# Tuning an antibody against a DUF3850 protein

The target is a DUF3850 domain-containing protein from an unclassified Pseudoalteromonas. Its site consists of β-strands and nearby loops, including the amino terminus.

Target sequence: MTTHRLKIAPEYFGLVSVGMKTAEVRLNDRNYREHDYLYLCEFKNNEYTGRTVLVQVTHVLSSDEFPSGLKDGYCVLSFDIACVHFKFRG

The binder is an antibody Fv, numbered sequentially along each chain.

Starting sequences: VH: EVQLVESGGGLVQPGGSLRLSCAASGFTFITLFAHWVRQAPGKGLEWVAYIVLGSSRAYYADSVKGRFTISADTSKNTAYLQMNSLRAEDTAVYYCARGPIDIDDDGSYSFSFAYWGQGTLVTVSS VL: DIQMTQSPSSLSASVGDRVTITCRASQSIDDDLAWYQQKPGKAPKLLIYSADNLASGVPSRFSGSRSGTDFTLTISSLQPEDFATYYCQQTKTNPLTFGQGTKVEIK

In silico complex, binder last:
Amino acid sequence: MTTHRLKIAPEYFGLVSVGMKTAEVRLNDRNYREHDYLYLCEFKNNEYTGRTVLVQVTHVLSSDEFPSGLKDGYCVLSFDIACVHFKFRG
Amino acid sequence: EVQLVESGGGLVQPGGSLRLSCAASGFTFITLFAHWVRQAPGKGLEWVAYIVLGSSRAYYADSVKGRFTISADTSKNTAYLQMNSLRAEDTAVYYCARGPIDIDDDGSYSFSFAYWGQGTLVTVSS
Amino acid sequence: DIQMTQSPSSLSASVGDRVTITCRASQSIDDDLAWYQQKPGKAPKLLIYSADNLASGVPSRFSGSRSGTDFTLTISSLQPEDFATYYCQQTKTNPLTFGQGTKVEIK
């Protein structure tokens, strides 16, 4: 199991943190696997805001499995929420 | 400096209960998980449980599932192991452990334990 | 569950010897393997993570390698402080599992 630190835009962070968004489409440059953790760190204006959400991967759909729907090298990471951390805004 | 300090070990009869604590201090980086690992006298290491810090999400070894409960209080930087229905085979030194470093863009080693406490002895005997 | 089988269970060696300890996973674990050193009465110490990466402060005489599901810890020139018990650990999936240990003793 690996924990992958990833940047996430504020609009998607908000949806993930409340359980409305349960998937991410990413270039699979990290060899994502089921049971890996994604440490999603909100990133705005070239800086981290301090808000984070930890999710655990439940499924990986590779571009090899769905080439008509996914650009080569990309994957869909399905996940559920493990923990949400809200930091006081600076 | 990083420190993990276990406490709460002792002598207990079979069927009894005991609660272990692991106080954490000196971390200058975020840790996401807390682990318990045990070692019976003269034996090898056995992973017991981990918790996602700030949540109730936890995972257990089959040998303790249903009897042990891991929890944490992040405001006190302390993880706990509640041990119920203790058996003689639960006799061990219990360590708390954590992964080594900040999570970076290349991934994380949070399941490779660079930080260990000194251990606390639990003896389950009639 | 993933079983980790270490060999040998113990070995005797002299200072300056090259020591090799192996660990076999019962199924693929990619590079998700750690090595630990433990001296009597002490907590384990992380030596290697992700199969072949040296942990901070670990001497360069320690190295790790992988071939399929076979993992090797090598000490290129054994030092007096290296007499200890060594454990591998798979970090791929729950439950996390350790090898049974390899005791390295003075010959």
């Amino acid at each position: 199991m690996t924990t992958h630190r990833l940047k996430i835009a504020p609009e998607y962070f908000g949806l993930v943190s409340v359980g409305m968004k349960t998937a991410e489409v990413r270039l699979n440059d990290r060899n994502y696997r089921e049971h890996d953790y994604l440490y999603l760190c909100e990133f705005k204006n070239n800086e981290y805001t301090g808000r984070t959400v930890l999710v655990q991967v439940t499924h990986v759909l590779s571009s090899d499995e769905f080439p008509s729907g996914l650009k080569d090298g990309y994957c869909v990471l399905s996940f559920d929420i493990a923990c949400v951390h809200f930091k006081f805004r600076g | 400096e990083v420190q993990l300090v276990e406490s709460g070990g002792g002598l207990v009869q079979p069927g009894g209960s005991l609660r272990l604590s692991c106080a954490a201090s000196g971390f200058t980086f975020i840790t996401l998980f807390a682990h318990w690992v045990r070692q019976a006298p003269g034996k090898g290491l056995e992973w017991v449980a981990y918790i996602v810090l700030g949540s109730s999400r936890a995972y257990y070894a089959d040998s303790v599932k249903g009897r042990f409960t891991i929890s944490a209080d992040t405001s006190k930087n302390t993880a706990y192991l509640q041990m119920n229905s203790l058996r003689a085979e639960d006799t061990a030194v219990y360590y708390c452990a954590r992964g080594p470093i900040d999570i970076d863009d290349d991934g994380s080693y949070s399941f490779s334990f660079a930080y260990w406490g000194q251990g606390t002895l639990v003896t389950v005997s009639s | 569950d993933i079983q980790m089988t270490q060999s040998p269970s113990s070995l005797s060696a002299s200072v300056g010897d090259r020591v090799t300890i192996t660990c076999r996973a019962s199924q693929s674990i990619d590079d998700d393997l750690a090595w630990y050193q433990q001296k009597p009465g002490k907590a384990p110490k992380l030596l290697i993570y992700s199969a072949d990466n040296l942990a901070s402060g670990v001497p360069s005489r320690f190295s790790g390698s992988r071939s399929g599901t076979d993992f090797t810890l090598t000490i290129s020139s054994l030092q007096p402080e290296d007499f200890a018990t060594y454990y591998c650990q798979q970090t791929k999936t729950n439950p996390l599992t350790f090898g049974q240990g390899t005791k390295v003793e003075i010959k």

All structures and binding outcomes here come from computation, not measurement.

Initially, heavy-chain L32, F33 and V52 cover a hydrophobic patch formed by target Y37, Y39, L54 and A82. Heavy-chain R57 pairs with target D80, while the light chain meets target M1 and R33. Each mutant is compared with the parent sequence, meaning the best design so far.

## Light-chain D30E

Is the light-chain D30E mutant predicted to bind the target worse?

Result: No, better. Both aspartate and glutamate in this CDR-L1 position form a salt bridge with target R33. Glutamate's extra methylene may let the charges meet more comfortably, although heavy-chain S108 loses a backbone hydrogen bond to target T3. D30E joins the parent sequence.

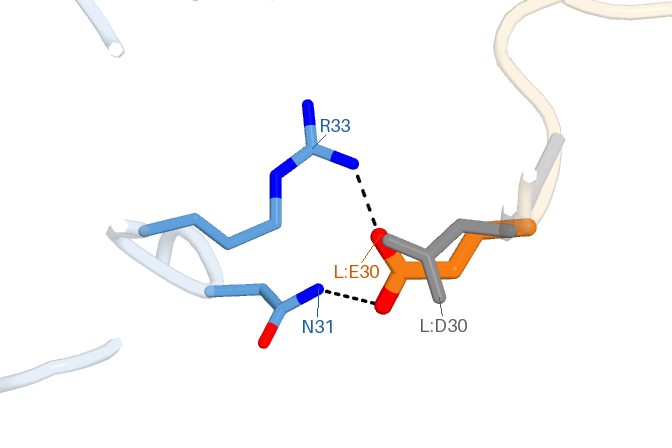
Light-chain D30E beside target N31 and R33, with the old side chain gray, the new one orange and target residues blue. Only one of the repeated predictions is pictured each time, with dashes for its possible hydrogen bonds; the discussion ignores those that don't recur across predictions.

## Heavy-chain I30W, G54M and R57L; light-chain E30Q

If you tried heavy-chain I30W, G54M and R57L with light-chain E30Q, what would you anticipate?

Result: A large predicted decline. The mutant cannot be placed reliably, so its contacts are unknown. It removes the charges that paired with target D80 and R33, and adds bulk near target Y39, F88 and C83. Any of these changes could contribute.

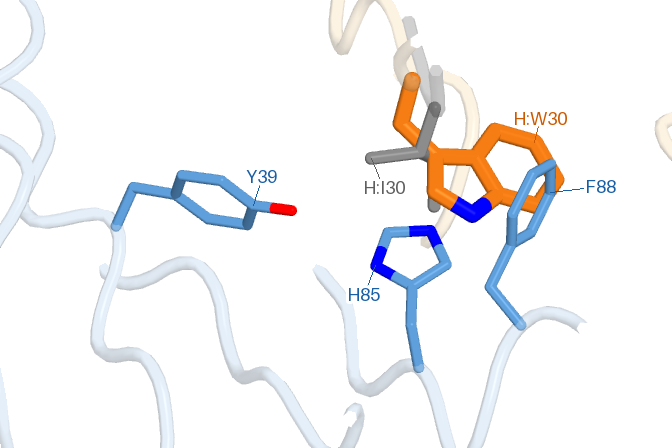
Heavy-chain I30W, laid onto the parent's pose, with target Y39, H85 and F88.

## Heavy-chain I30M, L32M, R57W and Y59N

Would heavy-chain I30M, L32M, R57W and Y59N be expected to raise or lower binding?

Result: Lower it, most likely. Heavy-chain W57 lies against target Q56, D80, I81 and A82 and hydrogen-bonds to Y37, but cannot keep the salt bridge. Heavy-chain N59 loses the hydrogen bond to target Q56, and heavy-chain M30 gives up packing against target Y39 and F88. The added contact of heavy-chain M32 with target L54 apparently does not compensate.

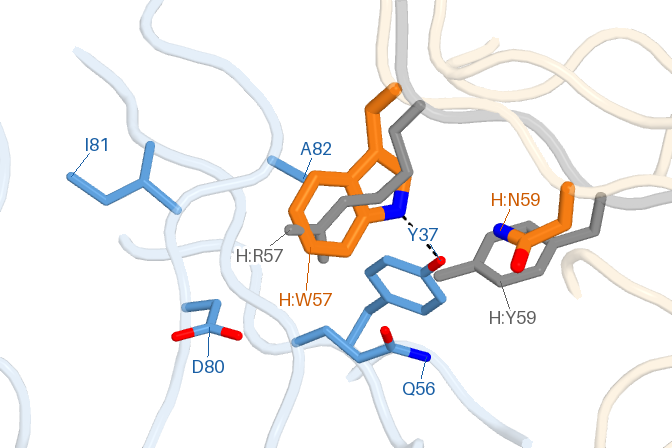
Heavy-chain R57W and Y59N with target Y37, Q56, D80, I81 and A82.

## Heavy-chain I103H, D104Y and G107W; light-chain L96I

Is a mutant with heavy-chain I103H, D104Y and G107W plus light-chain L96I predicted to bind worse?

Result: Yes, far worse. No dependable pose emerges. In the parent, all three heavy-chain residues hydrogen-bond through their backbones to target R5, while light-chain L96 grazes target M1. Heavy-chain G107 also bonds to target R30, and such a close approach may leave no room for tryptophan, though that substitution is not tested alone.

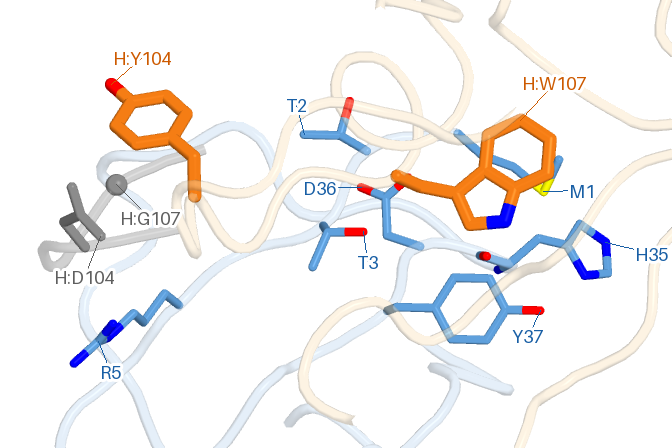
Heavy-chain G107W and D104Y, laid onto the parent's pose, with target residues including T3, R5 and Y37.

## Heavy-chain I30V

If you tried heavy-chain I30V, what outcome for binding would you anticipate?

Result: A predicted decline. Isoleucine in this CDR-H1 position touches target Y39 and F88, whereas valine, one carbon smaller, reaches only Y39. Heavy-chain I103 also stops packing against target R5. In this parent, the longer side chain seems useful for spanning both aromatic rings.

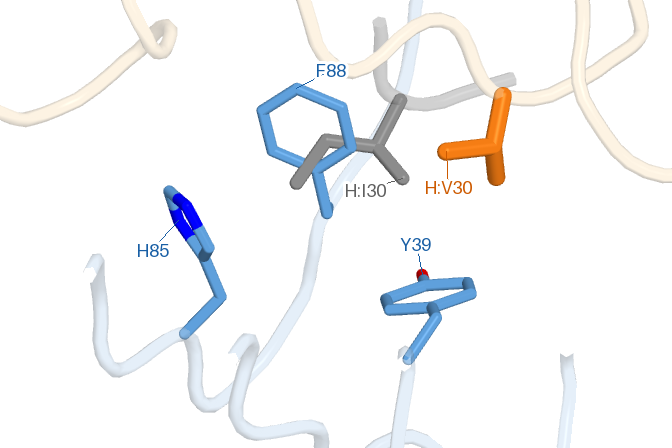
Heavy-chain I30V with target Y39, H85 and F88.

## Heavy-chain F33M and S108D; light-chain D32N and T93I

Would heavy-chain F33M and S108D with light-chain D32N and T93I be expected to raise or lower binding?

Result: Lower it greatly, most likely. The pose is too uncertain to read. The substitutions remove a ring resting on target Y37 and L54, replace a serine bonded to target H4, and neutralize a partner of target R33. Light-chain T93 only brushes target M1 in the parent. Their separate effects are unknown.

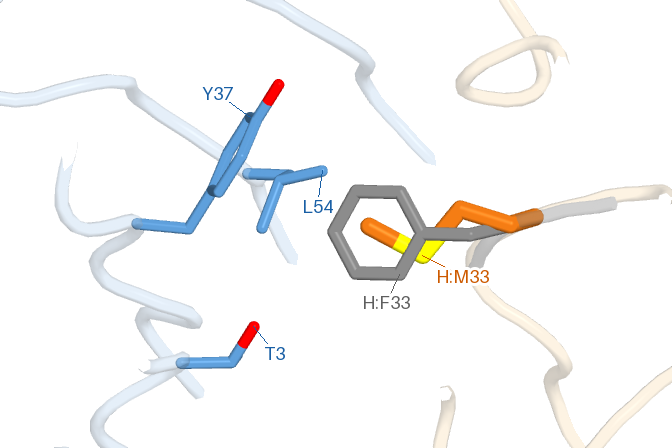
Heavy-chain F33M with target T3, Y37 and L54.

## Heavy-chain F29Y, I30V and F111A; light-chain E30S

Is a mutant with heavy-chain F29Y, I30V and F111A plus light-chain E30S predicted to bind worse?

Result: Yes, much worse. Heavy-chain A111 loses the phenylalanine's packing against target M1 and Y37, and light-chain S30 offers target R33 a hydrogen bond in place of a salt bridge. Heavy-chain V30 trades target Y39 for H85, while heavy-chain Y29 only skims target F88 and R89. I30V is already unfavorable alone in this parent, and the other losses may add to it.

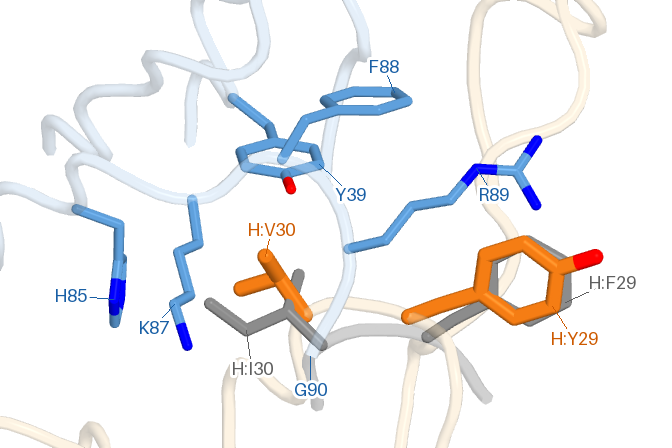
Heavy-chain I30V and F29Y with target residues including Y39, H85, F88 and R89.

## Heavy-chain D105K

What would you anticipate for binding if you tried heavy-chain D105K?

Result: A steep predicted decline. The CDR-H3 aspartate only grazes target R5, and lysine finds no steady partner. The pose shifts, and packing is lost between heavy-chain V52 and target Y37, and between heavy-chain I103 and target R5. A positive charge near that arginine plausibly repels the loop, so even a lightly engaged residue can matter.

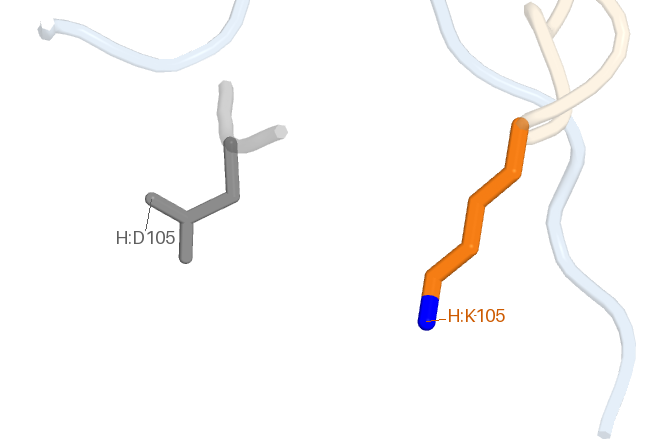
Heavy-chain D105K, with the parent laid onto the mutant's pose and no target residue close enough to draw.

## Heavy-chain G54P

Relative to the parent sequence, would heavy-chain G54P be expected to raise or lower binding?

Result: Lower it sharply, most likely. Proline packs against target C83, which glycine scarcely reaches, and heavy-chain S56 gains a hydrogen bond to the backbone of target A82. However, heavy-chain S55 and I103 lose their packing against target C83 and R5, respectively. Proline's rigid backbone may distort CDR-H2 at a cost the new contacts cannot repay.

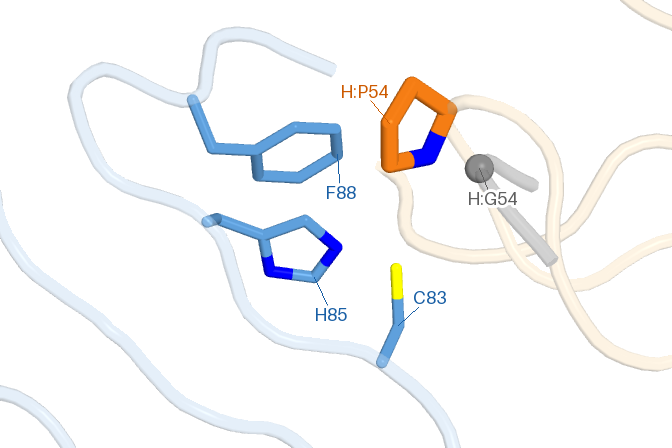
Heavy-chain G54P with target C83, H85 and F88.

## Heavy-chain G99V, I103D and F111S; light-chain L96F

Is a mutant with heavy-chain G99V, I103D and F111S plus light-chain L96F predicted to bind worse?

Result: No, better. Heavy-chain D103 replaces isoleucine's packing and backbone bond at target R5 with salt bridges to R5 and R89, a natural match for this basic surface.

Heavy-chain S111 gives up packing against target M1 and Y37 but hydrogen-bonds to the M1 backbone. Light-chain F96 now rests against target M1, which leucine hardly reaches, and so does heavy-chain Y50. These rings may make up for the one removed. Heavy-chain position 99 has no steady target contact before or after.

No single substitution can take the credit, and all four join the parent sequence.

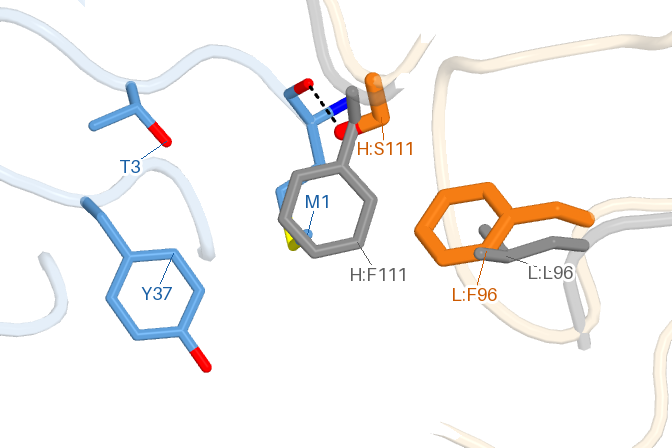
Heavy-chain F111S and light-chain L96F with target M1, T3 and Y37.

## Heavy-chain Y59F

If you tried heavy-chain Y59F, what outcome would you anticipate?

Result: Essentially no change in predicted binding. Removing the hydroxyl ends the hydrogen bond to target Q56, leaving faint contact with Y37 and Q56. That bond may be worth little because water can replace it. The parent sequence keeps tyrosine.

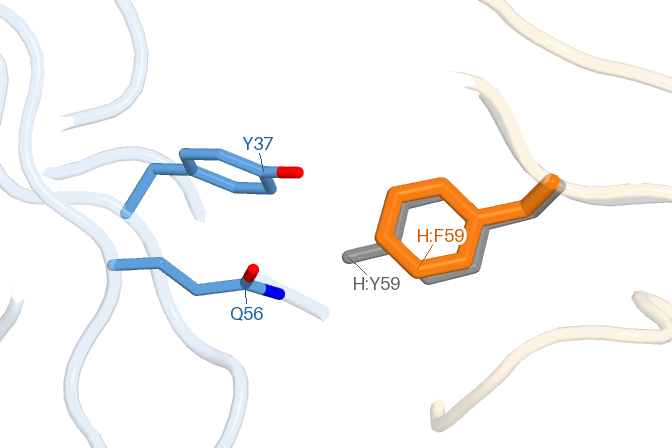
Heavy-chain Y59F with target Y37 and Q56.

## Heavy-chain R57N

Would heavy-chain R57N be expected to raise or lower binding?

Result: Neither; it would likely leave binding about unchanged. Arginine forms a salt bridge with target D80, hydrogen-bonds to Q56 and the I81 backbone, and lies against A82. Asparagine only bonds to the A82 backbone, and light-chain E30 loses a hydrogen bond to target N31. The contacts do not explain why so much can be spared. The parent sequence stays.

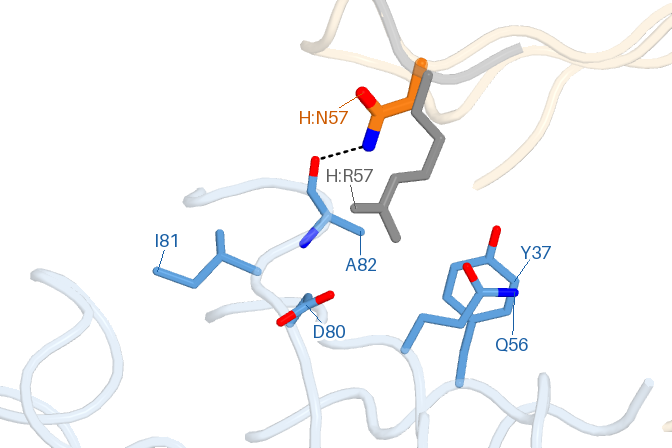
Heavy-chain R57N with target Y37, Q56, D80, I81 and A82.

## Heavy-chain D102E

Is the heavy-chain D102E mutant predicted to bind worse?

Result: No, about equally. Either residue bonds to target R5 through its own backbone, so side-chain length probably matters little. Heavy-chain F27, T31 and L32 gain contacts with target G90, R89 and F86 without clear benefit. The substitution is not kept.

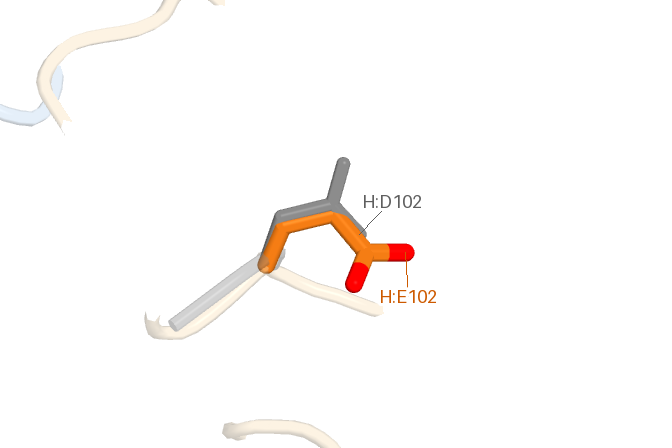
Heavy-chain D102E, with no target residue close enough to draw.

## Heavy-chain I30T, F33Y and D105P; light-chain F96Y

What would you anticipate from heavy-chain I30T, F33Y and D105P with light-chain F96Y?

Result: A large decline in predicted binding. In this parent, heavy-chain D105 forms a salt bridge with target K7 and a hydrogen bond with Y48, and proline loses both. Light-chain Y96 and heavy-chain Y50 no longer pack against target M1, and heavy-chain D103 loses its salt bridge to target R5. Heavy-chain T30 still touches target Y39, and heavy-chain Y33 adds contacts with target M1 and T3. The losses plausibly outweigh these gains, though no one substitution can be blamed.

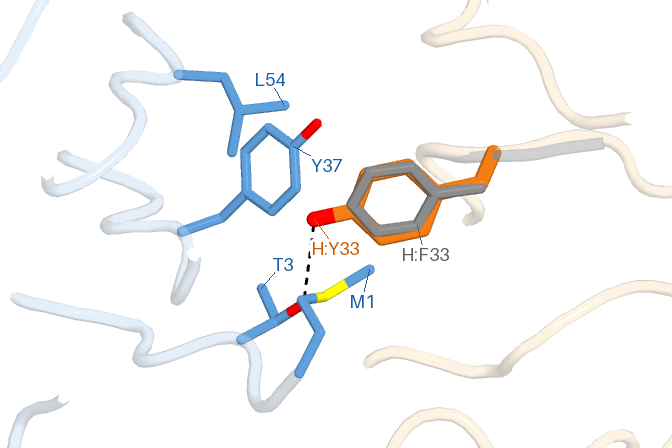
Heavy-chain F33Y with target M1, T3, Y37 and L54.

## Heavy-chain I30V in the current parent

Relative to the current parent sequence, would heavy-chain I30V be expected to raise or lower binding?

Result: Neither; binding would likely stay about the same. Isoleucine now packs only against target Y39, which valine also reaches. Having no target F88 contact to lose may explain the difference from before. Elsewhere, heavy-chain D103 gains a salt bridge to target K87, while heavy-chain D102 loses its bond to target R5. Isoleucine stays.

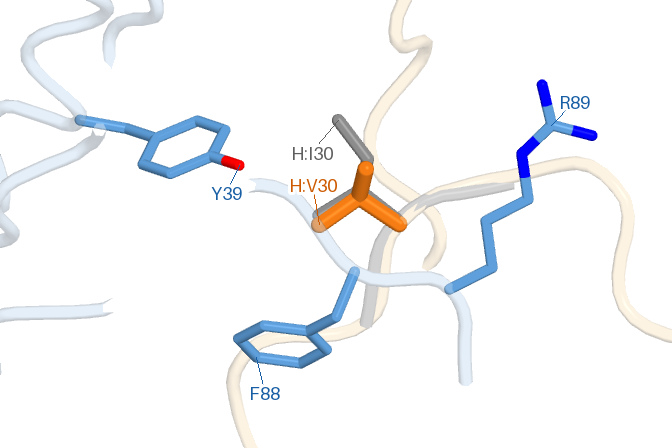
Heavy-chain I30V with target Y39, F88 and R89.

## The final design

The best design carries light-chain D30E and L96F with heavy-chain G99V, I103D and F111S. It is predicted to bind far better than the start, and its interface is modelled with confidence.

Final sequences: VH: EVQLVESGGGLVQPGGSLRLSCAASGFTFITLFAHWVRQAPGKGLEWVAYIVLGSSRAYYADSVKGRFTISADTSKNTAYLQMNSLRAEDTAVYYCARVPIDDDDDGSYSSSFAYWGQGTLVTVSS VL: DIQMTQSPSSLSASVGDRVTITCRASQSIEDDLAWYQQKPGKAPKLLIYSADNLASGVPSRFSGSRSGTDFTLTISSLQPEDFATYYCQQTKTNPFTFGQGTKVEIK

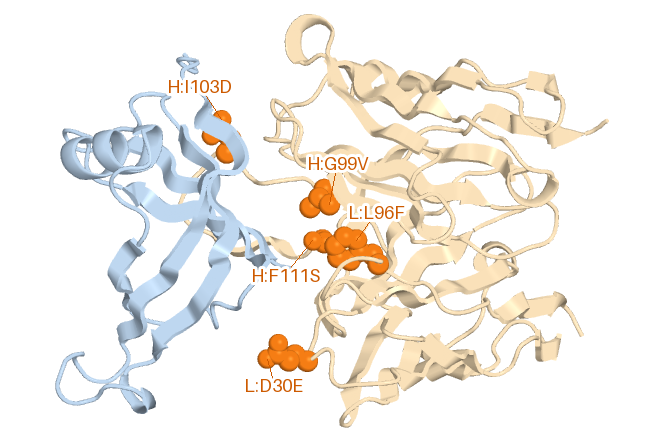
The final complex, with the target pale blue, the binder pale orange and side chains that differ from the start as orange spheres.

## What this target wants

The predictions favor an acidic CDR-H3, with heavy-chain D103 facing target R5 and R89, and heavy-chain D105 and D106 facing target K7. Heavy-chain G107, Y109 and S111 pair backbone to backbone with target R5, T3 and M1. Target R33 suits acidic partners at light-chain positions 30 and 32, with glutamate preferred at 30.

They also favor hydrophobic or aromatic side chains at heavy-chain positions 30, 32, 33, 50 and 52, covering target Y37, Y39 and L54. Around target M1, the favored combination includes light-chain F96 and a small, polar heavy-chain S111.

Heavy-chain R57N, Y59F and D102E each appear tolerated, and I30V depends on its surroundings. The predictions argue against lysine at heavy-chain 105 and proline at heavy-chain 54. Less certainly, since these changes come only in groups, they discourage bulk at heavy-chain 107 and neutralizing the light-chain acids beside target R33.